The target was bacterial single-stranded DNA-binding protein.

Target sequence: MYQKIIIVGNLGRDPEMRYMPDGTAVTNFSVATNRRWTDGATGEPRDETTWFRVTVWRKQAEAANQYLSKGSKVLVEGRIKPDPNTGSPKLFTRQDGTVGASYEITADVVRFLSTREEAGYAASSGGGEYSEAAPAQEEDEIPF

Starting binder sequence: GEYDEYELDSEYDRMYEAFFDKFDENFNDLFYSARAEFDRQNAGSQFSEEEEMEQFEDFFEDAFYDRFYDFEYEYQRNQ

The two are predicted to dock like this:
């Protein structure tokens, strides 16, 4: 039997790492994925956000805690962690009484997609003296 | 781009942060209780070392999220 889930998204907050008493590291963080489109009937822009809770173990937990922060872009490969009693996503009740569901992933692979240049872009207001070969920044997203 | 403004602080993220703040001191207690329960439920099981490790991690995640959901329920009642 086989299951794999792969997501690309952004962290909603800084990761939280702990060491088990036996020295094993575990890191938790949340990831938002977005789907955007134009409504065919109204022409209005639409946005759908899906949240995932991610658990990472051992060496990758340490790397995730070191390299990720709020807003970081990440690729996560892993398996869905269901509610053990139902085999479905866990449900929770929001403050306004509506029901939400939690998608939980145990990570097998975490790839860091944010670059120093992307972080610098968000903070930078200035263009350089040159209008550099401007759109090349997409190339810096690859963690090679 | 768009990802820099992708989300307002969601109720989900605020609750998640509050959970970790509250349970920071009790994390080891959760580990020990989960370890003891796992060992009791799997007494006599013949896991390889790697299988046991993966099975316990899965069990711990269940225990962790049960605590989180209990916290979530109380958190929402107190907002």
């Amino acid at each position: 039997m086989y299951q794999k889930i792969i997501i690309v998204g952004n962290l909603g907050r800084d990761p939280e790492m702990r060491y088990m008493p036996d020295g094993t590291a575990v890191t938790n963080f949340s990831v938002a994925t977005n789907r955007r489109w134009t409504d065919g009937a109204t022409g209005e822009p639409r946005d759908e956000t899906t949240w995932f809770r991610v658990t990472v173990w051992r060496k990758q937990a340490e790397a995730a805690n070191q390299y990720l922060s709020k807003g970081s872009k990440v690729l996560v490969e892993g398996r869905i962690k269901p509610d053990p009693n139902t085999g479905s996503p866990k449900l929770f009740t929001r403050q306004d009484g509506t029901v939400g569901a939690s998608y939980e992933i145990t990570a097998d692979v975490v790839r860091f997609l944010s670059t120093r240049e992307e972080a610098g872009y968000a903070a930078s207001s200035g263009g350089g003296e040159y209008s550099e070969a401007a759109p090349a920044q997409e190339e810096d997203e690859i963690p090679f | 781009g768009e990802y820099d403004e992708y989300e307002l602080d969601s109720e989900y993220d605020r609750m998640y942060e509050a959970f970790f703040d509250k349970f920071d001191e009790n994390f080891n207690d959760l580990f020990y209780s989960a370890r003891a329960e796992f060992d009791r439920q799997n007494a006599g099981s013949q896991f390889s070392e790697e299988e046991e490790m993966e099975q316990f991690e899965d069990f711990f995640e269940d225990a962790f999220y049960d605590r989180f959901y209990d916290f979530e329920y109380e958190y929402q009642r107190n907002q």

All structures and outcomes described here were computed with a structural model, so they are plausible predictions that no measurement has checked.

## Mutant 1: position 57

The first swap was E to T at position 57, in the binder's second helix. The glutamate had rested against target W57 and formed a salt bridge with target R58. The modelled interaction got weaker, and the starting sequence remained the working design. No reliable placement emerged, perhaps because threonine is short and lacks the charge to pair with arginine.

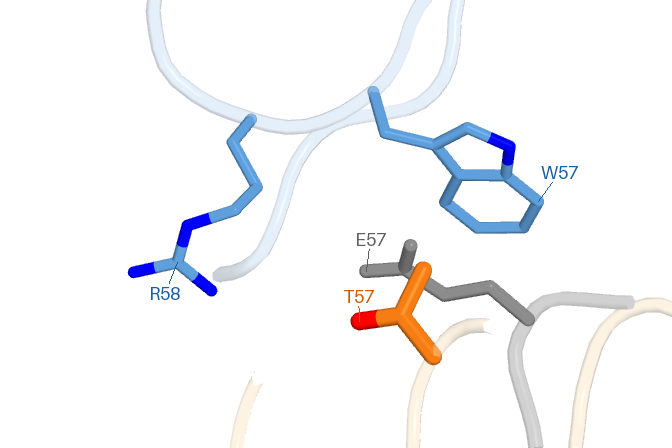
E to T at binder position 57, with the old side chain in gray, the new one in orange, and target W57 and R58 in blue. Throughout, dashed lines are the polar contacts of just the one model drawn; the discussion ignores those that don't recur across predictions.

## Mutant 2: positions 2 and 57

Next came E to Q at position 2, a loop residue that had grazed target R36, with E to W at position 57, again facing target W57 and R58. This mutant was expected to be a weaker binder and was dropped. Its placement was uncertain. Aromatic bulk may have been a poor substitute for the salt bridge, though neither swap was tested alone.

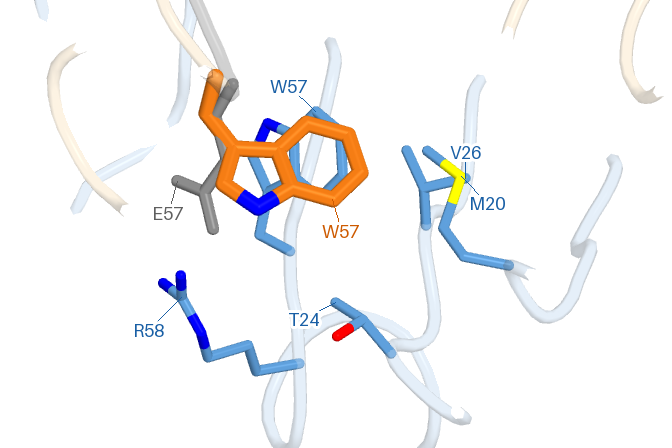
E to W at position 57, laid onto the earlier design's pose, near target M20, W57 and R58.

## Mutant 3: positions 20 and 27

In the first helix, F to Y at position 20 accompanied F to L at position 27. Binder F20 had touched target E16 and N28, while binder F27 had lain against target R18, M20 and V26. The modelled interaction got stronger, and this became the working design.

The binder shifted, setting its Y20 against target R18 and its L27 against target M20. Binder E17 gained a salt bridge to target R13, while hydrogen bonds to target R53 and T55 were lost. Tyrosine's polar-tipped ring plausibly suited arginine, and leucine the nonpolar methionine.

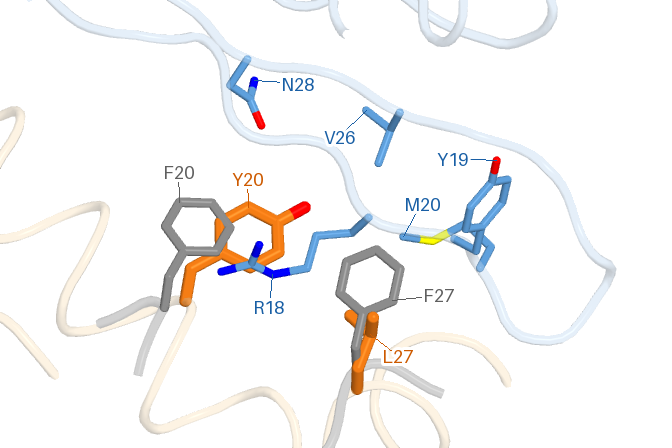
F to Y at position 20 and F to L at position 27, with the old binder laid onto the new pose, near target R18, M20 and V26.

## Mutant 4: positions 21 and 31

This mutant combined D to E at position 21 with F to Y at position 31. The aspartate had formed a salt bridge with target R18, and the phenylalanine had covered target M20, P21 and D22. A weaker binder was predicted, with no dependable pose, and neither swap was kept. Either the longer acid or the added hydroxyl could have disturbed a close fit.

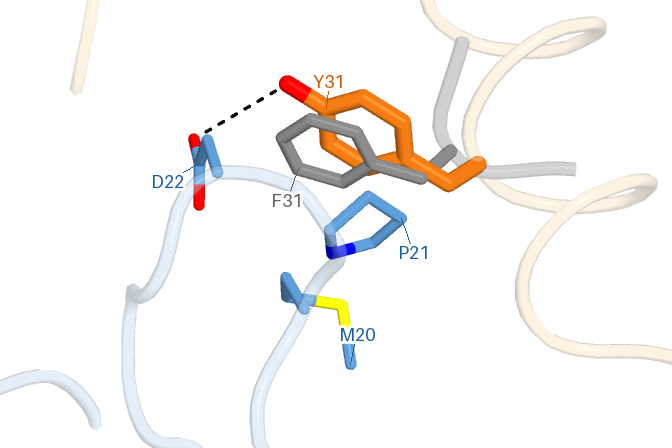
F to Y at position 31, beside target M20, P21 and D22.

## Mutant 5: position 16

Y to E at position 16 replaced a first-helix ring that had leaned on target R53. The modelled interaction weakened, so the working design stood. The mutant could not be placed with confidence. An acid beside arginine looked reasonable, but in this sequence it apparently did not make up for the lost ring.

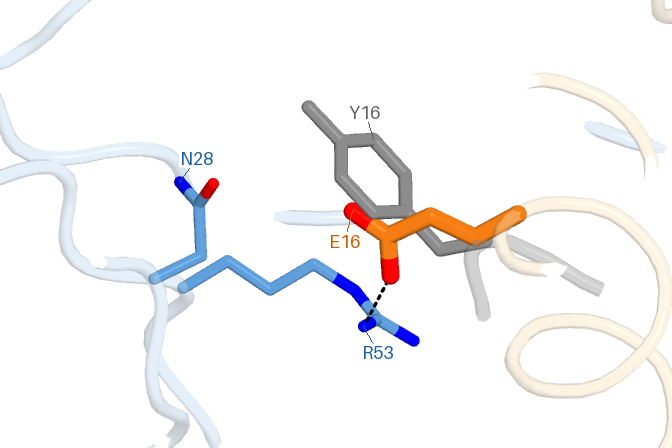
Y to E at position 16, near target N28 and R53.

## Mutant 6: positions 65 and 76

The second helix received Y to D at position 65 and Q to S at position 76. The tyrosine had hydrogen-bonded to target D83 and touched target P84 and K90; the glutamine had bonded to the backbone of target T93. The mutant was expected to bind more weakly and was set aside. It had no clear pose. Aspartate may have repelled target D83, or serine may have fallen short of the backbone.

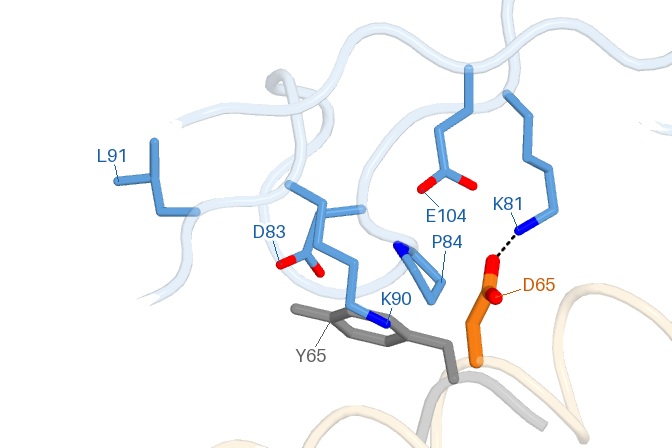
Y to D at position 65, near target D83, P84 and K90.

## Mutant 7: position 65

Y to W at position 65 enlarged the same ring beside target D83, P84 and K90. The modelled interaction got weaker, and tyrosine stayed. With no trustworthy pose, the cause was unclear, though losing the hydroxyl or fitting a larger ring may have been costly in this version of the binder.

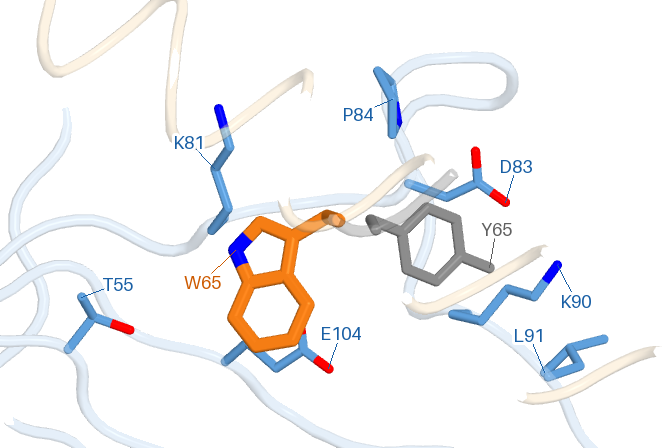
Y to W at position 65, among target D83, P84, K90 and E104.

## Mutant 8: positions 11 and 65

Here Y to W at position 65 was joined by E to A at position 11. That first-helix glutamate had touched target R94 and Q95, hydrogen-bonding to the latter's backbone. The pair was expected to make a weaker binder and was discarded. Its placement remained doubtful. Tryptophan alone had already been unfavorable, so the alanine's share was unknown.

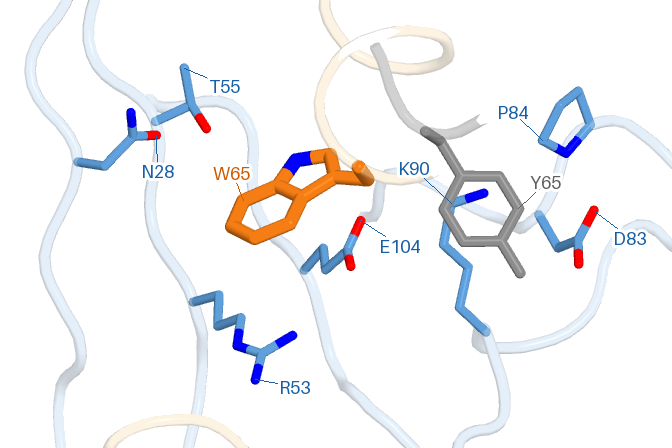
Y to W at position 65, with target R53, T55, D83 and K90.

## Mutant 9: position 20

Y to F at position 20 removed the hydroxyl from the ring lying on target R18, while binder L27 stayed. The modelled interaction became weaker, with no settled pose, and Y20 was retained. This reversal isolated part of mutant 3: alongside L27 the hydroxyl mattered, possibly because it suited the charged surroundings.

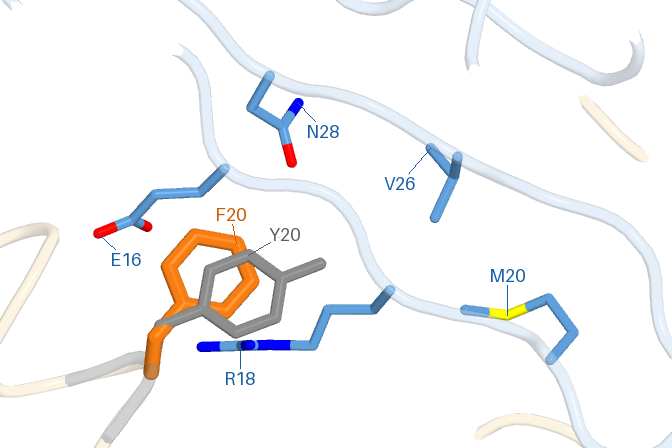
Y to F at position 20, near target E16, R18 and N28.

## Mutant 10: positions 16 and 61

Y to E at position 16, beside target R53, was now paired with E to L at position 61. Binder E61 had touched and hydrogen-bonded to target W57 and T106. The prediction was for a weaker binder, and the working design was unchanged. No convincing arrangement appeared. Leucine's side chain cannot make those bonds, but the swap at 16 could also have explained the decline.

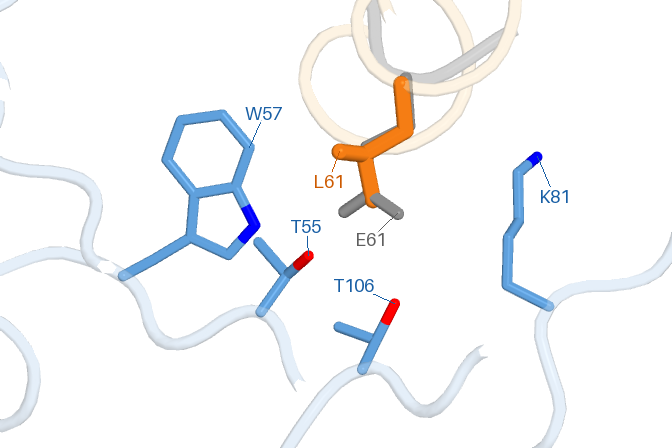
E to L at position 61, near target T55, W57 and T106.

## Mutant 11: positions 12 and 16

This mutant paired Y to Q at position 12 with Y to E at position 16. Binder Y12 had touched target F92 and S102 and hydrogen-bonded to target E104; binder Y16 had rested on target R53. The modelled interaction got much stronger, and both swaps entered the working design.

In a shifted pose, binder E16 formed salt bridges with target R13 and R53, while binder Q12 only brushed the latter. Binder Y20 gained contact with target E16, and binder F23 with target R18, although binder E17 lost its salt bridge. Only position 12 distinguished this from mutant 5, so removing that ring may have let the helix settle where the new acid reached the arginines. Q12 was never tested alone.

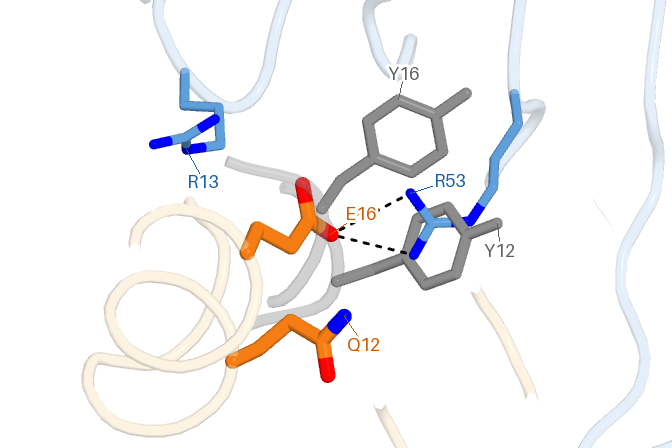
Y to E at position 16 and Y to Q at position 12, with the old binder laid onto the new pose, beside target R13 and R53.

## Mutant 12: positions 5 and 62

E to K at position 5 came with D to P at position 62. The loop glutamate had sat near the like charge of target D47; the aspartate had paired with target K81 and touched target P84. A much weaker binder was expected, and both swaps were dropped. No reliable pose was found. Proline removed an acid and probably strained the second helix, which could have outweighed any benefit from lysine.

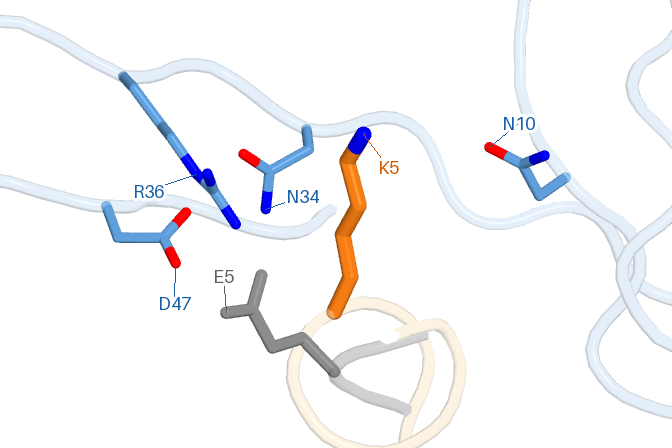
E to K at position 5, near target N34, R36 and D47.

## Mutant 13: position 57

E to L at position 57 replaced the acid contacting target W57 and R58 with a nonpolar side chain. The modelled interaction weakened sharply, leaving the placement uncertain, and glutamate stayed. Threonine, tryptophan and leucine differed in shape but all lacked the negative charge, which pointed to the salt bridge as the likely requirement.

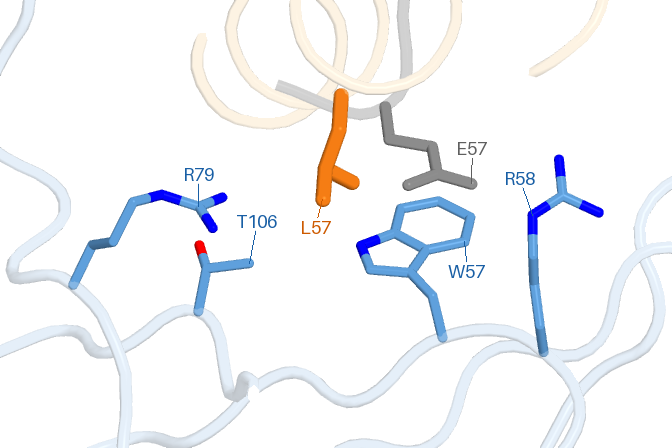
E to L at position 57, laid onto the earlier design's pose, near target W57 and R58.

## Mutant 14: positions 17 and 64

The next swaps were E to V at position 17, which had lightly touched target R13, and F to S at position 64, which had rested on target N28. This mutant was expected to be a far weaker binder and was not kept.

The pose moved: binder V17 met target E16, binder S64 had no lasting partner, and binder F23 left target R18. Losing the large ring may have loosened the interface, though valine's effect could not be separated.

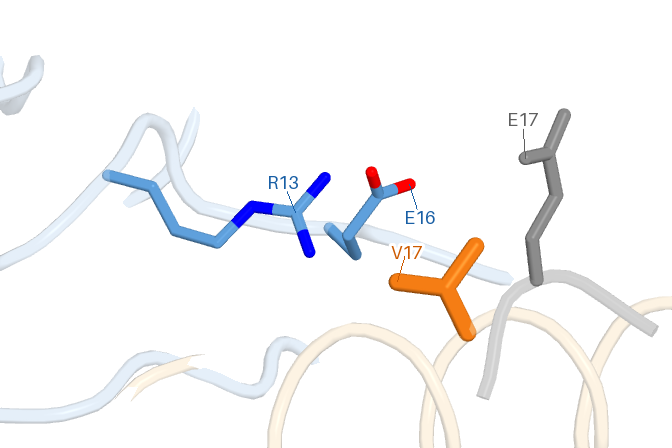
E to V at position 17, with the old binder laid onto the new pose, near target R13 and E16.

## Mutant 15: position 58

D to Q at position 58 changed a second-helix residue that had formed a salt bridge with target K81. The modelled interaction got much weaker, so aspartate was retained. The mutant lacked a well-defined pose, and its longer, neutral amide probably could not replace the attraction to lysine.

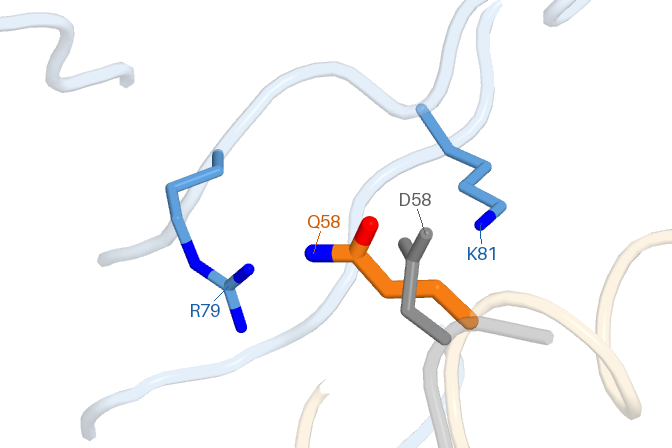
D to Q at position 58, beside target R79 and K81.

## Mutant 16: position 31

F to K at position 31 put a charge where the ring had covered target M20, P21 and D22. The result was expected to be a much weaker binder and was discarded. No clear placement emerged. Although lysine might have paired with target D22, the methionine and proline seemed to favor a nonpolar face, consistent with mutant 4.

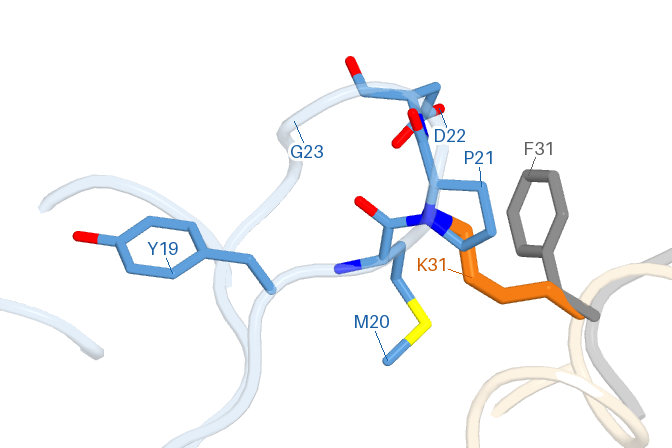
F to K at position 31, laid onto the earlier design's pose, near target M20, P21 and D22.

## Mutant 17: position 10

S to P at position 10 altered the start of the first helix, where serine had made no lasting target contact. The modelled interaction got stronger, and proline joined the working design.

Proline had no steady partner either. Elsewhere, binder Y65 gained contact with target K90, and binder E5 no longer sat close to target D47. Proline often suits the beginning of a helix and may have steadied the neighboring loop, but direct contacts did not explain the gain.

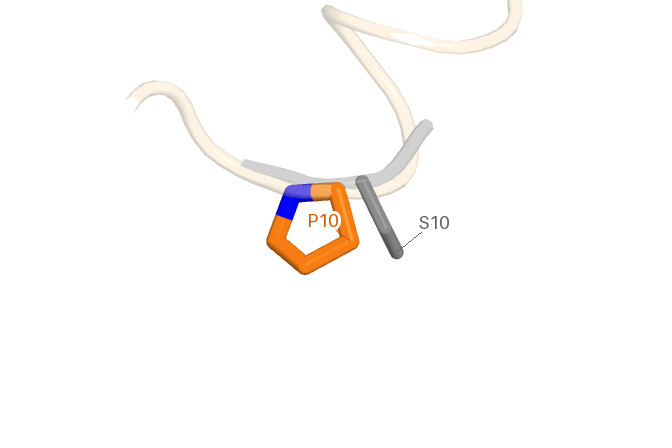
S to P at position 10, with no target residue close enough to be drawn.

## Mutant 18: positions 9 and 65

D to S at position 9, a loop residue without a steady target partner, accompanied Y to W at position 65. By now that tyrosine touched target R53, K90 and E104 and hydrogen-bonded to target T55. The modelled interaction stayed about the same, and the working design was kept.

Tryptophan preserved the packing but not the hydrogen bond. Binder D62 switched its salt bridge from target K81 to K90, and binder Y69 lost its bond to target E104. The altered surroundings, or the accompanying serine, may have made tryptophan more tolerable than in mutant 7.

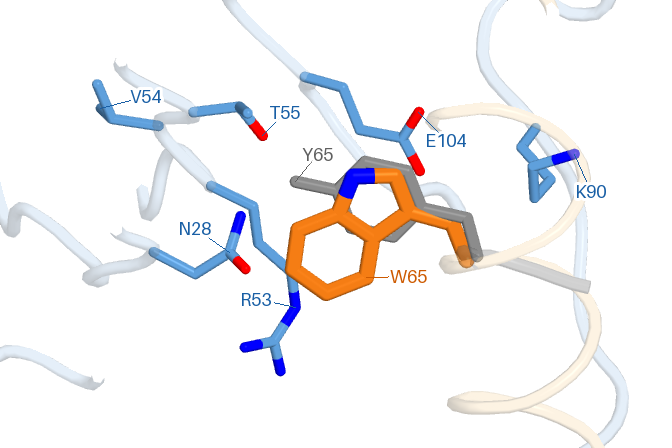
Y to W at position 65, near target R53, T55, K90 and E104.

## What the predictions favored

The best design was mutant 17, which carried P10, Q12, E16, Y20 and L27. It had a confidently modelled interface and was expected to be a much stronger binder than the start.

Final binder sequence: GEYDEYELDPEQDRMEEAFYDKFDENLNDLFYSARAEFDRQNAGSQFSEEEEMEQFEDFFEDAFYDRFYDFEYEYQRNQ

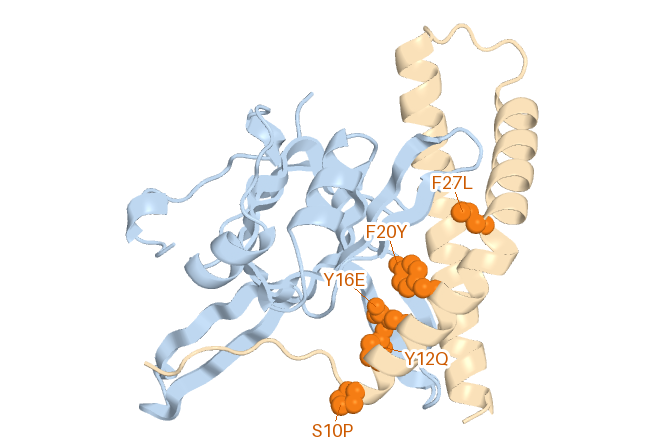
The whole final complex, with the target in pale blue, the binder in pale orange, and side chains that differ from the start as orange spheres.

The predictions favored acids facing the target's basic residues: binder E57 at target R58, binder D58 at target K81 and, when accompanied by Q12, binder E16 near target R13 and R53. They also favored nonpolar L27 and F31 on the binder against the target's M20 and P21 patch, tyrosine at binder position 20 against target R18, and proline at the start of the first helix. An aromatic ring suited binder position 65. Binder E61, D62 and F64 also sat in the interface, but were changed only in paired swaps, so their importance was less certain.

The predictions argued against neutralizing binder positions 57 and 58, putting a charge at 31 and, more tentatively, shrinking the ring at 64 or placing proline within the second helix.